Antibody variants against a Pseudomonas DUF551 protein

The site on this DUF551 domain-containing protein from Pseudomonas posed a mixed chemical problem. Its strands exposed methionine and isoleucine, while its loops set aromatic rings among acidic and basic side chains. An antibody Fv had to cover the greasy surfaces without burying the neighboring charges unpaired.

Target sequence: MSQWIKCSDRLPGDELDGMMVIVAVQHCRRGLIAEADIWRKGKRKGSFDFWSKATHWQPLPAPPDADELEQQAQHQGKAVKP

Starting Fv: VH: QVQLQESGPGLVKPSETLSLTCTVSGQIDSDDKFHWVRQAPGKGLEWLGVISYDGDAEYNTPFTSRLTISVDTSKNQFSLKLSSVTAADTAVYYCARQMSPSDTHWGQGTLVTVSS VL: EIVLTQSPDFQSVTPKEKVTITCRASQSIFNRLHWYQQKPDQSPKLLIKHASTLESGIPSRFSGSGSGTDFTLTINSLEAEDAATYYCQQGLRRPWTFGQGTKLEIK

Backbone model:
């Protein structure tokens, strides 16, 4: 299932500043590739740290403890233990 | 064979502009990033800034008022200009080509001395 | 700006001994930490990229470890030619920043 977001449709938001994302790039020698990069917000427009010509992006998948992130997003209690 | 070669005057007078050129031999990818880094004698390494193939530049904060980095893609060259220099700007200046997040090739460096 | 702090600043070492140099980042840089060796009048030479990946042509006595904020460069059996200054460098965020350097000398 494709989870790619076209950069022409939507770039990452400011909430992803400093976060790793996955980008898709049409590389002149390597063809179509997927690479990790950092999203950076800007005064007017953000950018990817290295792959400035990325055409698509998607959020980096959560690490093996992904359930903690979902629980935190849905449940804000201090007494919650993962 | 050298892929990156810095060139420019080795001696610059105080208050004048330091100007260097880095010539890249071989093919350049449009994704490449070109960095300038310097090292004062006996000191550590200091990142100055970066420019993309398309001419978008970013500078380290202390240098934003004095530093200009530019690229001439027709000559495979990128350049550094640092205005209003003082003795503190005496350093070996390196250019570097970043070809991926982890893959960076350095030039041999060129010493620039700022002295009356 | 991400500050990299190396330890020690200077070390005098006997040949064939194990040498450990540390680098601590002021915030997580994942594995985006590189190690360079610099001999007098030479440009920096990449030893280790992404914390632990040995660069082609570098002797296997060099190794790197760590992630997040704490990183280590190890030289398992020091040779005389390893006398140099060693720098850690992060390339995760701009500005690129370098550790202050660790100078190794041979006793």
């Amino acid at each position: 299932m494709s989870q790619w977001i076209k950069c022409s449709d939507r770039l990452p938001g400011d909430e992803l500043d400093g976060m790793m994302v996955i980008v898709a790039v049409q590389h002149c020698r390597r063809g179509l590739i997927a690479e990790a990069d950092i999203w950076r917000k800007g005064k007017r427009k953000g950018s990817f740290d290295f792959w400035s010509k990325a055409t698509h992006w998607q959020p980096l998948p959560a690490p093996p403890d992904a359930d903690e992130l979902e629980q935190q997003a849905q449940h804000q209690g201090k007494a919650v233990k993962p | 064979q050298v892929q990156l070669q810095e060139s420019g005057p080795g001696l610059v007078k105080p208050s004048e502009t330091l100007s260097l050129t880095c010539t890249v031999s071989g093919q350049i990818d449009s994704d490449d990033k070109f960095h300038w880094v310097r090292q004062a004698p006996g000191k550590g390494l200091e990142w100055l800034g970066v420019i993309s193939y398309d001419g978008d530049a970013e500078y380290n904060t202390p240098f934003t008022s004095r530093l200009t980095i530019s690229v001439d893609t027709s000559k495979n060259q990128f350049s550094l200009k640092l205005s209003s220099v003082t003795a503190a700007d005496t350093a070996v200046y390196y250019c570097a080509r970043q070809m991926s997040p982890s893959d960076t090739h350095w030039g041999q460096g060129t010493l620039v001395t700022v002295s009356s | 700006e991400i500050v990299l702090t190396q330890s020690p600043d200077f070390q005098s070492v006997t040949p064939k001994e194990k040498v450990t140099i540390t680098c601590r980042a002021s915030q997580s840089i994942f594995n985006r930490l590189h190690w360079y060796q610099q001999k007098p009048d030479q440009s920096p030479k990449l030893l280790i990229k992404h914390a632990s990946t040995l660069e082609s042509g570098i002797p296997s006595r060099f190794s790197g470890s760590g992630s997040g904020t704490d990183f280590t460069l190890t030289i398992n059996s020091l040779e005389a030619e390893d006398a140099a200054t060693y720098y850690c460098q992060q390339g995760l965020r701009r500005p690129w920043t370098f550790g202050q350097g660790t100078k190794l000398e041979i006793k």

All structures were modelled, and all effects on binding were predicted from them rather than measured. Antibody residues are marked heavy or light and numbered sequentially along each chain. The starting Fv was the first working design, the best so far against which each trial was compared.

1. Heavy Asp31Lys, in CDR-H1, was predicted to impair binding severely. The aspartate had rested against target Trp51, whereas the lysine variant could not be placed reliably. A long, positive side chain may have been unwelcome so near target Lys53. The swap was dropped.

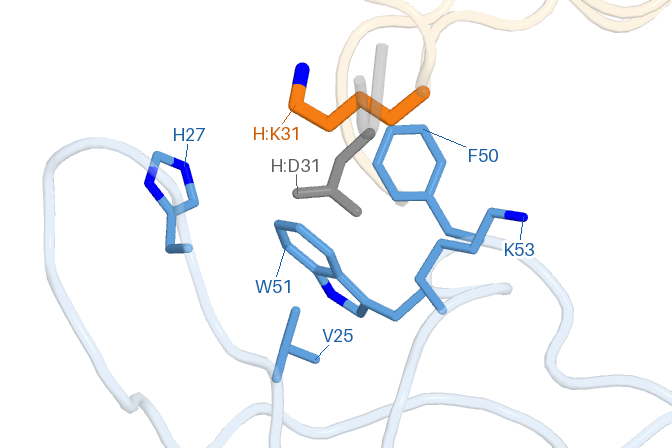
Heavy Asp31Lys is shown with the old side chain gray, the new one orange, and target Val25, His27, Phe50, Trp51 and Lys53 blue. In every panel, a dashed line is a polar contact in that particular model; only those that persist from model to model count as bonds in the text.

2. Heavy Gln27Phe in CDR-H1 and heavy Met99Glu in CDR-H3 were together predicted to leave binding about unchanged. The glutamine had hydrogen-bonded to target Arg29; the ring gave up that bond and lay against target Cys28 and Arg29. Heavy position 99 only grazed target Phe50 with either side chain. Heavy Ser30 and Asp54 lost their polar links to target Lys53, perhaps offsetting the new packing. Neither swap was kept.

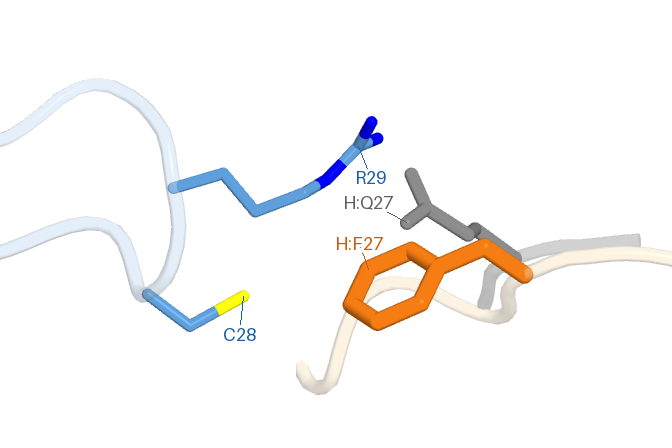
Heavy Gln27Phe is shown by target Cys28 and Arg29, with the old binder laid onto the new pose.

3. With heavy Asp31Asn and, in CDR-L1, light Arg32Asp, modelled binding moved neither up nor down. Asparagine, nearly the same shape as aspartate, preserved the contact with target Trp51. Light positions 30 and 32 both let go of target Met20. Heavy Asp29 traded its salt bridge to target Arg29 for contacts with target His27 and the Cys28 backbone. The charge at heavy 31 thus appeared dispensable, although the rearrangement could have hidden a cost. The working design stayed.

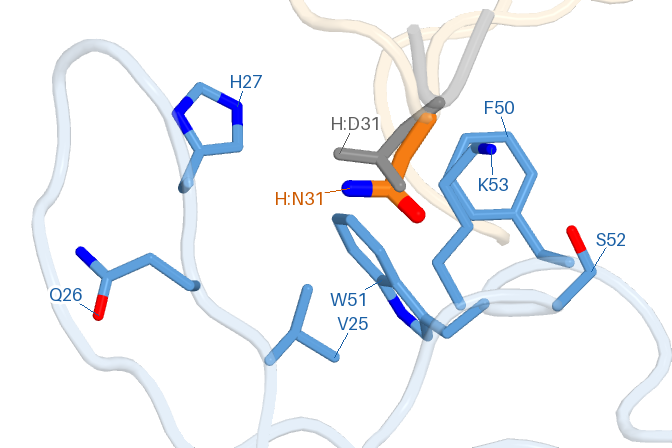
Heavy Asp31Asn is shown among target residues including His27, Phe50, Trp51 and Lys53.

4. Heavy Asp31Leu, paired with light Arg93Ile in CDR-L3, seemed to diminish predicted affinity. The aspartate had leaned on target Trp51, and the arginine had only brushed target Gly18. Both charges gave way to hydrocarbon, but no dependable complex emerged to show which change mattered. The pair was set aside.

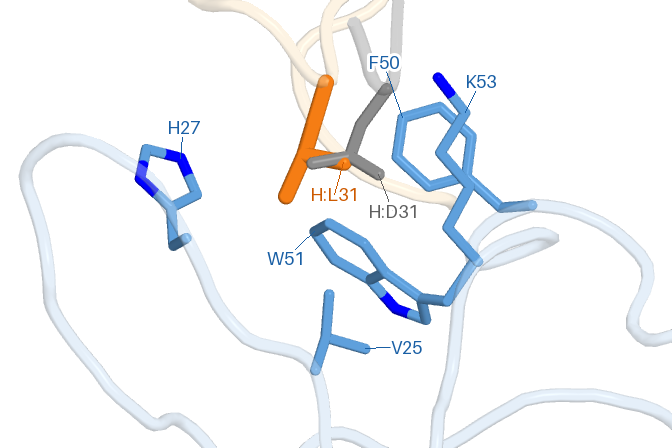
Heavy Asp31Leu is shown with target Val25, His27, Phe50, Trp51 and Lys53.

5. With light Phe30Tyr in CDR-L1 and light Arg93Tyr, engagement was expected to remain steady. Each tyrosine made a new hydrogen bond to the backbone of target Gly18, and the ring at light 30 still covered target Met20. Such bonds often just replace bonds to water, which may explain why they bought nothing. The working design was retained.

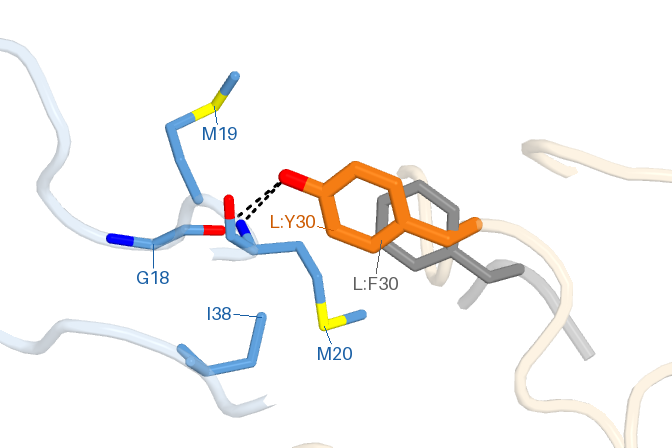
Light Phe30Tyr is shown with target Gly18, Met19, Met20 and Ile38.

6. The variant combining heavy Asp29Leu in CDR-H1 with light Arg93Tyr was impaired in computed binding. Its placement was too uncertain to read new contacts, but leucine could not have kept the aspartate's salt bridge to target Arg29. Since the tyrosine had been tolerated in trial 5, the lost acid was the likelier cause. Both swaps were dropped.

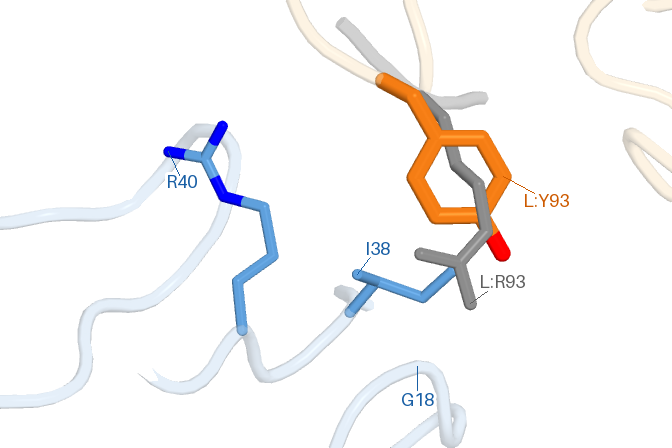
Light Arg93Tyr is shown with target Gly18, Ile38 and Arg40.

7. Heavy Ser52Asp, in CDR-H2, was predicted to strengthen binding. Neither side chain held a lasting contact with the target. Elsewhere, heavy Lys33 gained a hydrogen bond to target Ser52, while heavy Ser30 lost its bond to target Lys53. Direct contacts did not explain the gain, though the acid may have oriented heavy Lys33 or complemented the site's basic residues. The swap entered the working design.

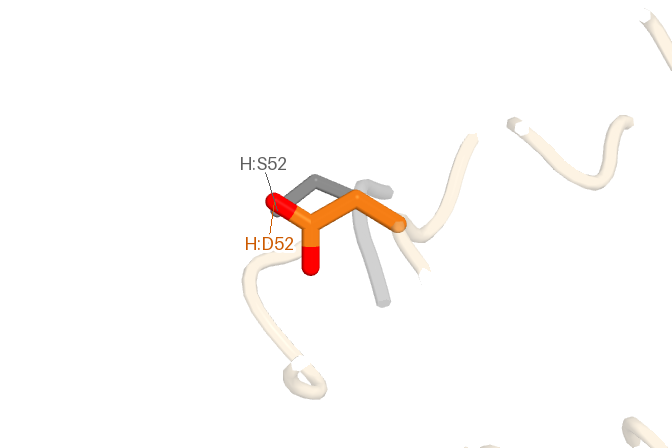
Heavy Ser52Asp is shown with no target residue close enough to draw.

8. After heavy Ser30Asp in CDR-H1 and light Trp96Arg in CDR-L3, modelled binding moved upward. The serine had merely skimmed target Cys28 and Lys53, whereas the aspartate formed a salt bridge with that lysine. The tryptophan had made no steady contact, whereas the arginine paired with target Asp49. These charge pairs presumably outweighed the new arginine's closeness to target Arg40 and the loss of packing between light Leu92 and target Ile38. Both swaps were carried forward and shared the credit.

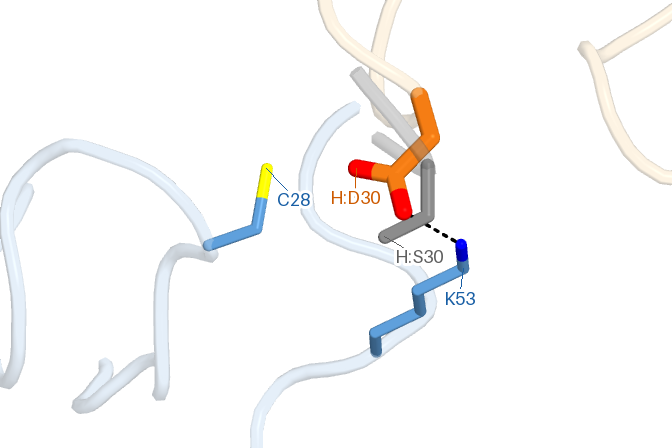
Heavy Ser30Asp is shown with target Cys28 and Lys53.

9. Heavy Asp29Pro with light Arg32Thr appeared to lower predicted affinity. Proline sat against target Cys28, giving up the aspartate's contact with target His27 and its bridge to target Arg29. The light arginine had by then been bonded to the target Gly18 backbone and spread across target Met20 and Ile38, which the short threonine scarcely reached. New salt bridges elsewhere apparently did not compensate, and the pair was discarded.

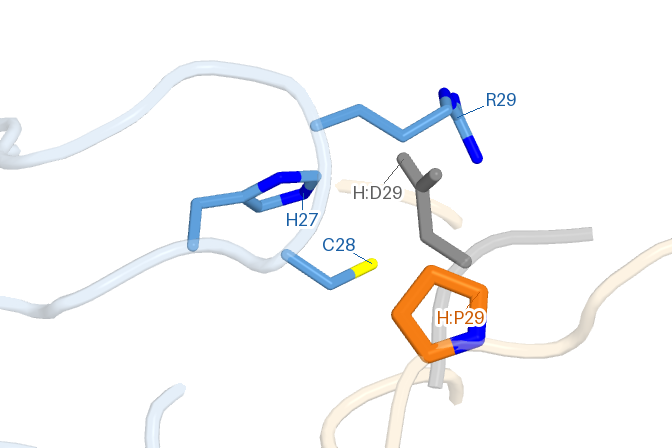
Heavy Asp29Pro is shown with target His27, Cys28 and Arg29.

10. With heavy Asp31Gln alone, engagement was expected to fade. Glutamine kept the aspartate's packing against target Phe50 and Trp51 and even reached target Lys53, so lost contacts were no explanation. Given the earlier tolerance of asparagine, extra length was a plausible culprit, perhaps compounded by removing a negative charge near the lysine. The aspartate stayed.

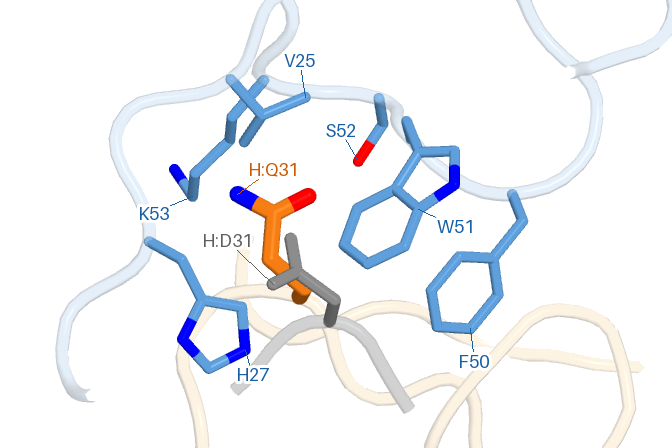
Heavy Asp31Gln is shown with target Val25, His27, Phe50, Trp51, Ser52 and Lys53.

11. Computed binding was impaired by heavy Asp31Val together with heavy Ser100Thr in CDR-H3. Valine still met target Phe50 and Trp51, and threonine, like serine, hardly touched target Phe50. Packing slipped elsewhere, including that of heavy Pro101 on target Asp37 and light Phe30 on target Asp17. Both new side chains branch next to the backbone, and either might have shifted its loop. Neither was kept.

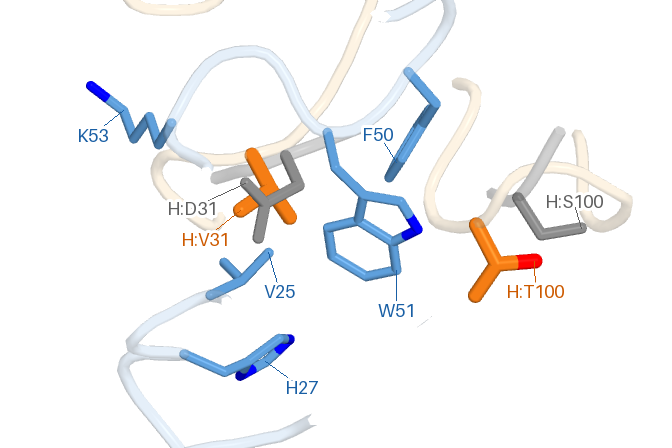
Heavy Asp31Val and Ser100Thr are shown with target Val25, His27, Phe50, Trp51 and Lys53.

12. Heavy Asp30Pro with light Arg96Thr was predicted to weaken binding. Proline touched target Cys28 instead of pairing with target Lys53, and threonine lost the bridge to target Asp49. Light Leu92 regained target Ile38, so the exchange largely reversed trial 8. That supported the joint value of those charge pairs, although proline may also have strained its loop. The working design stood.

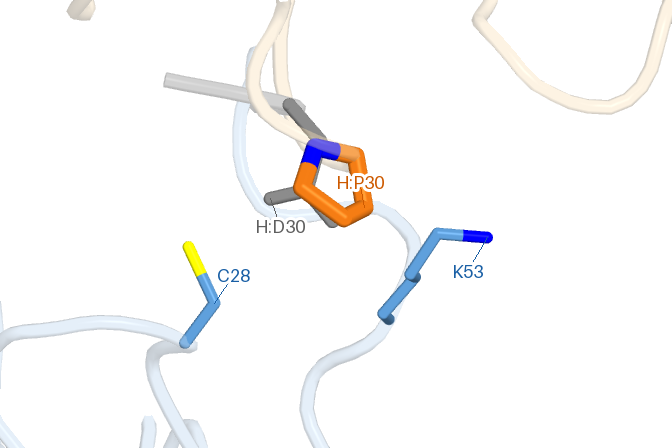
Heavy Asp30Pro is shown with target Cys28 and Lys53.

13. After heavy Gln98Ile in CDR-H3 and light Arg94Asp in CDR-L3, modelled binding fell steeply. The glutamine had lain against target Phe50, and the arginine had hydrogen-bonded to the backbone of target Asp49, despite the nearby positive charge of target Arg40. The variant found no convincing docked arrangement. Repulsion between the new acid and target Asp49 was a reasonable guess, but disturbed packing at target Phe50 could have contributed too. Both swaps were rejected.

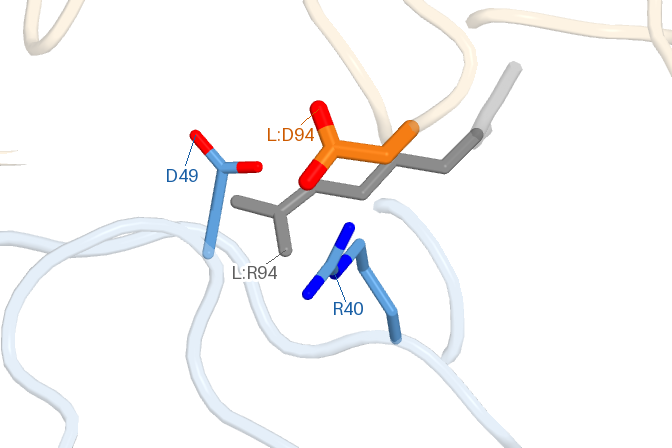
Light Arg94Asp is shown by target Arg40 and Asp49, with the variant laid onto the earlier design's pose.

14. Light Ile29Leu and Phe30Tyr, neighbors in CDR-L1, seemed to enhance predicted affinity. Light 29 stayed out of steady contact, but the ring moved from target Asp17, Gly18 and Met19 onto target Met19, Met20 and Ile38, and hydrogen-bonded to the Met20 backbone. Light Arg32 switched its backbone bond from target Gly18 to Ala36, and heavy Glu58 paired with target Arg40. Tyrosine plausibly suited a strand offering both greasy side chains and an accessible backbone. It had brought no gain in trial 5, however, so the leucine or the intervening swaps may have mattered. Both joined the working design.

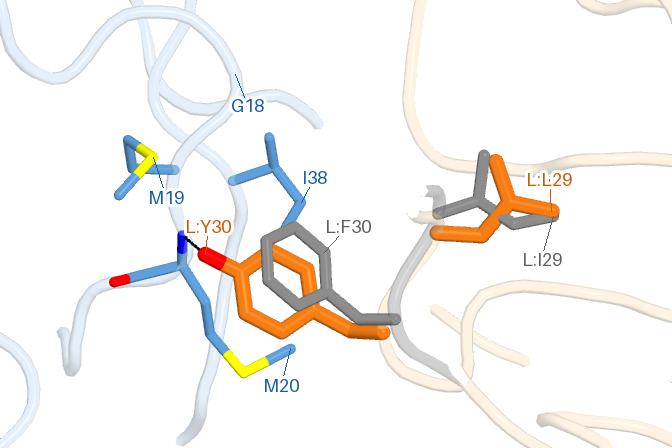
Light Phe30Tyr and Ile29Leu are shown by target Gly18, Met19, Met20 and Ile38, with the old binder laid onto the new pose.

15. With light Arg32Tyr and Arg93Leu, engagement was expected to fade sharply. The new tyrosine covered target Met20 and Ile38 but forfeited the bond to the target Ala36 backbone. Leucine removed the salt bridge that light Arg93 had by then formed with target Asp17. Light Tyr30 also lost its backbone bond, suggesting that the rings competed for the same patch. Neither swap was adopted.

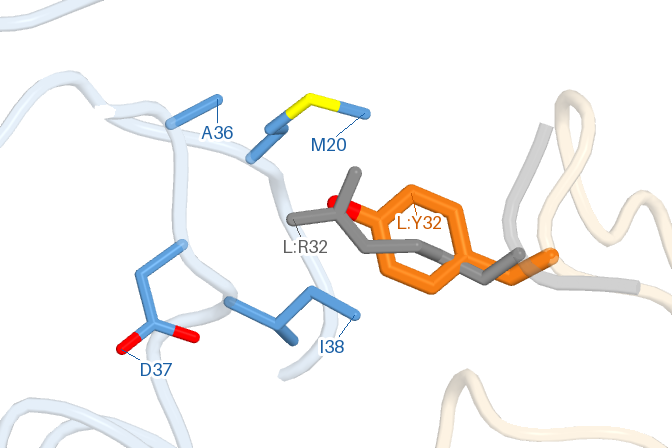
Light Arg32Tyr is shown with target Met20, Ala36, Asp37 and Ile38.

16. Heavy Asp31Leu with light Tyr30Val left computed binding impaired. Leucine kept target Trp51 but exchanged target Phe50 for His27 and Lys53. Valine, short and lacking a hydroxyl, retained only a glancing touch on target Met20, and light Arg32 lost its bond to target Ala36. Either swap could have been responsible, and both were dropped.

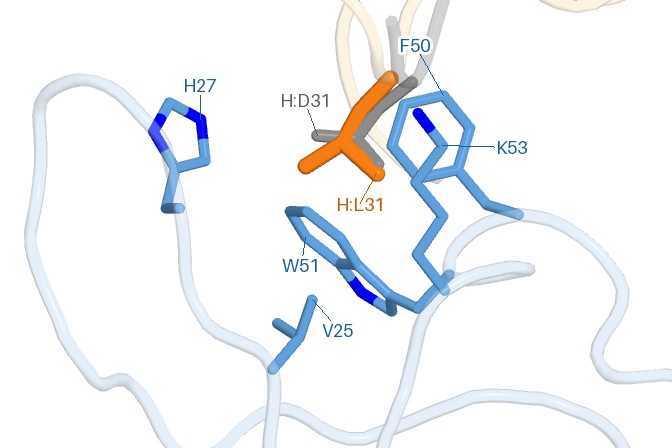
Heavy Asp31Leu is shown beside target Val25, His27, Phe50, Trp51 and Lys53.

The best design was that of trial 14, carrying heavy Ser30Asp and Ser52Asp with light Ile29Leu, Phe30Tyr and Trp96Arg. Its interface was modelled with confidence, and its predicted binding ranked far above that of the start.

Final Fv: VH: QVQLQESGPGLVKPSETLSLTCTVSGQIDDDDKFHWVRQAPGKGLEWLGVIDYDGDAEYNTPFTSRLTISVDTSKNQFSLKLSSVTAADTAVYYCARQMSPSDTHWGQGTLVTVSS VL: EIVLTQSPDFQSVTPKEKVTITCRASQSLYNRLHWYQQKPDQSPKLLIKHASTLESGIPSRFSGSGSGTDFTLTINSLEAEDAATYYCQQGLRRPRTFGQGTKLEIK

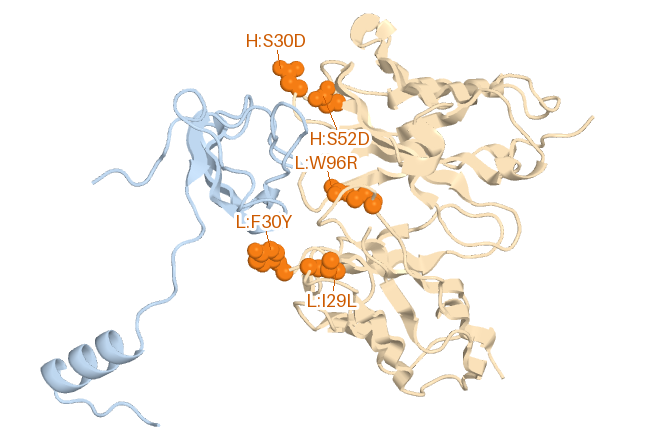
The whole final complex is shown with the target pale blue, the binder pale orange, and side chains that differ from the start as orange spheres.

The predictions favored an acidic heavy chain facing the target's basic loops, with heavy Asp29, Asp54 and Glu58 meeting target Arg29, Lys53 and Arg40, respectively. Aspartates at heavy 30 and 52 also came with gains, though neither held a steady contact in the final model. Heavy Asp31, Lys33, Gln98 and Pro101 surrounded the target's Phe50 and Trp51 patch, and heavy 31 did best short and polar despite its aromatic neighbors.

On the light chain, they favored Tyr30, alongside Leu29, over target Met20 and Ile38. Arginines supplied the polar contacts: light 32 to the target Ala36 backbone, light 93 to target Asp17, and light 94 and 96 to target Asp49. Light 32 and 93 had tolerated replacement in the starting design, so their value probably depended on context. Mostly on the evidence of paired swaps, the predictions argued against long or hydrophobic residues at heavy 31, losing the acids at heavy 29 and 30, shrinking light 30, and placing an acid at light 94.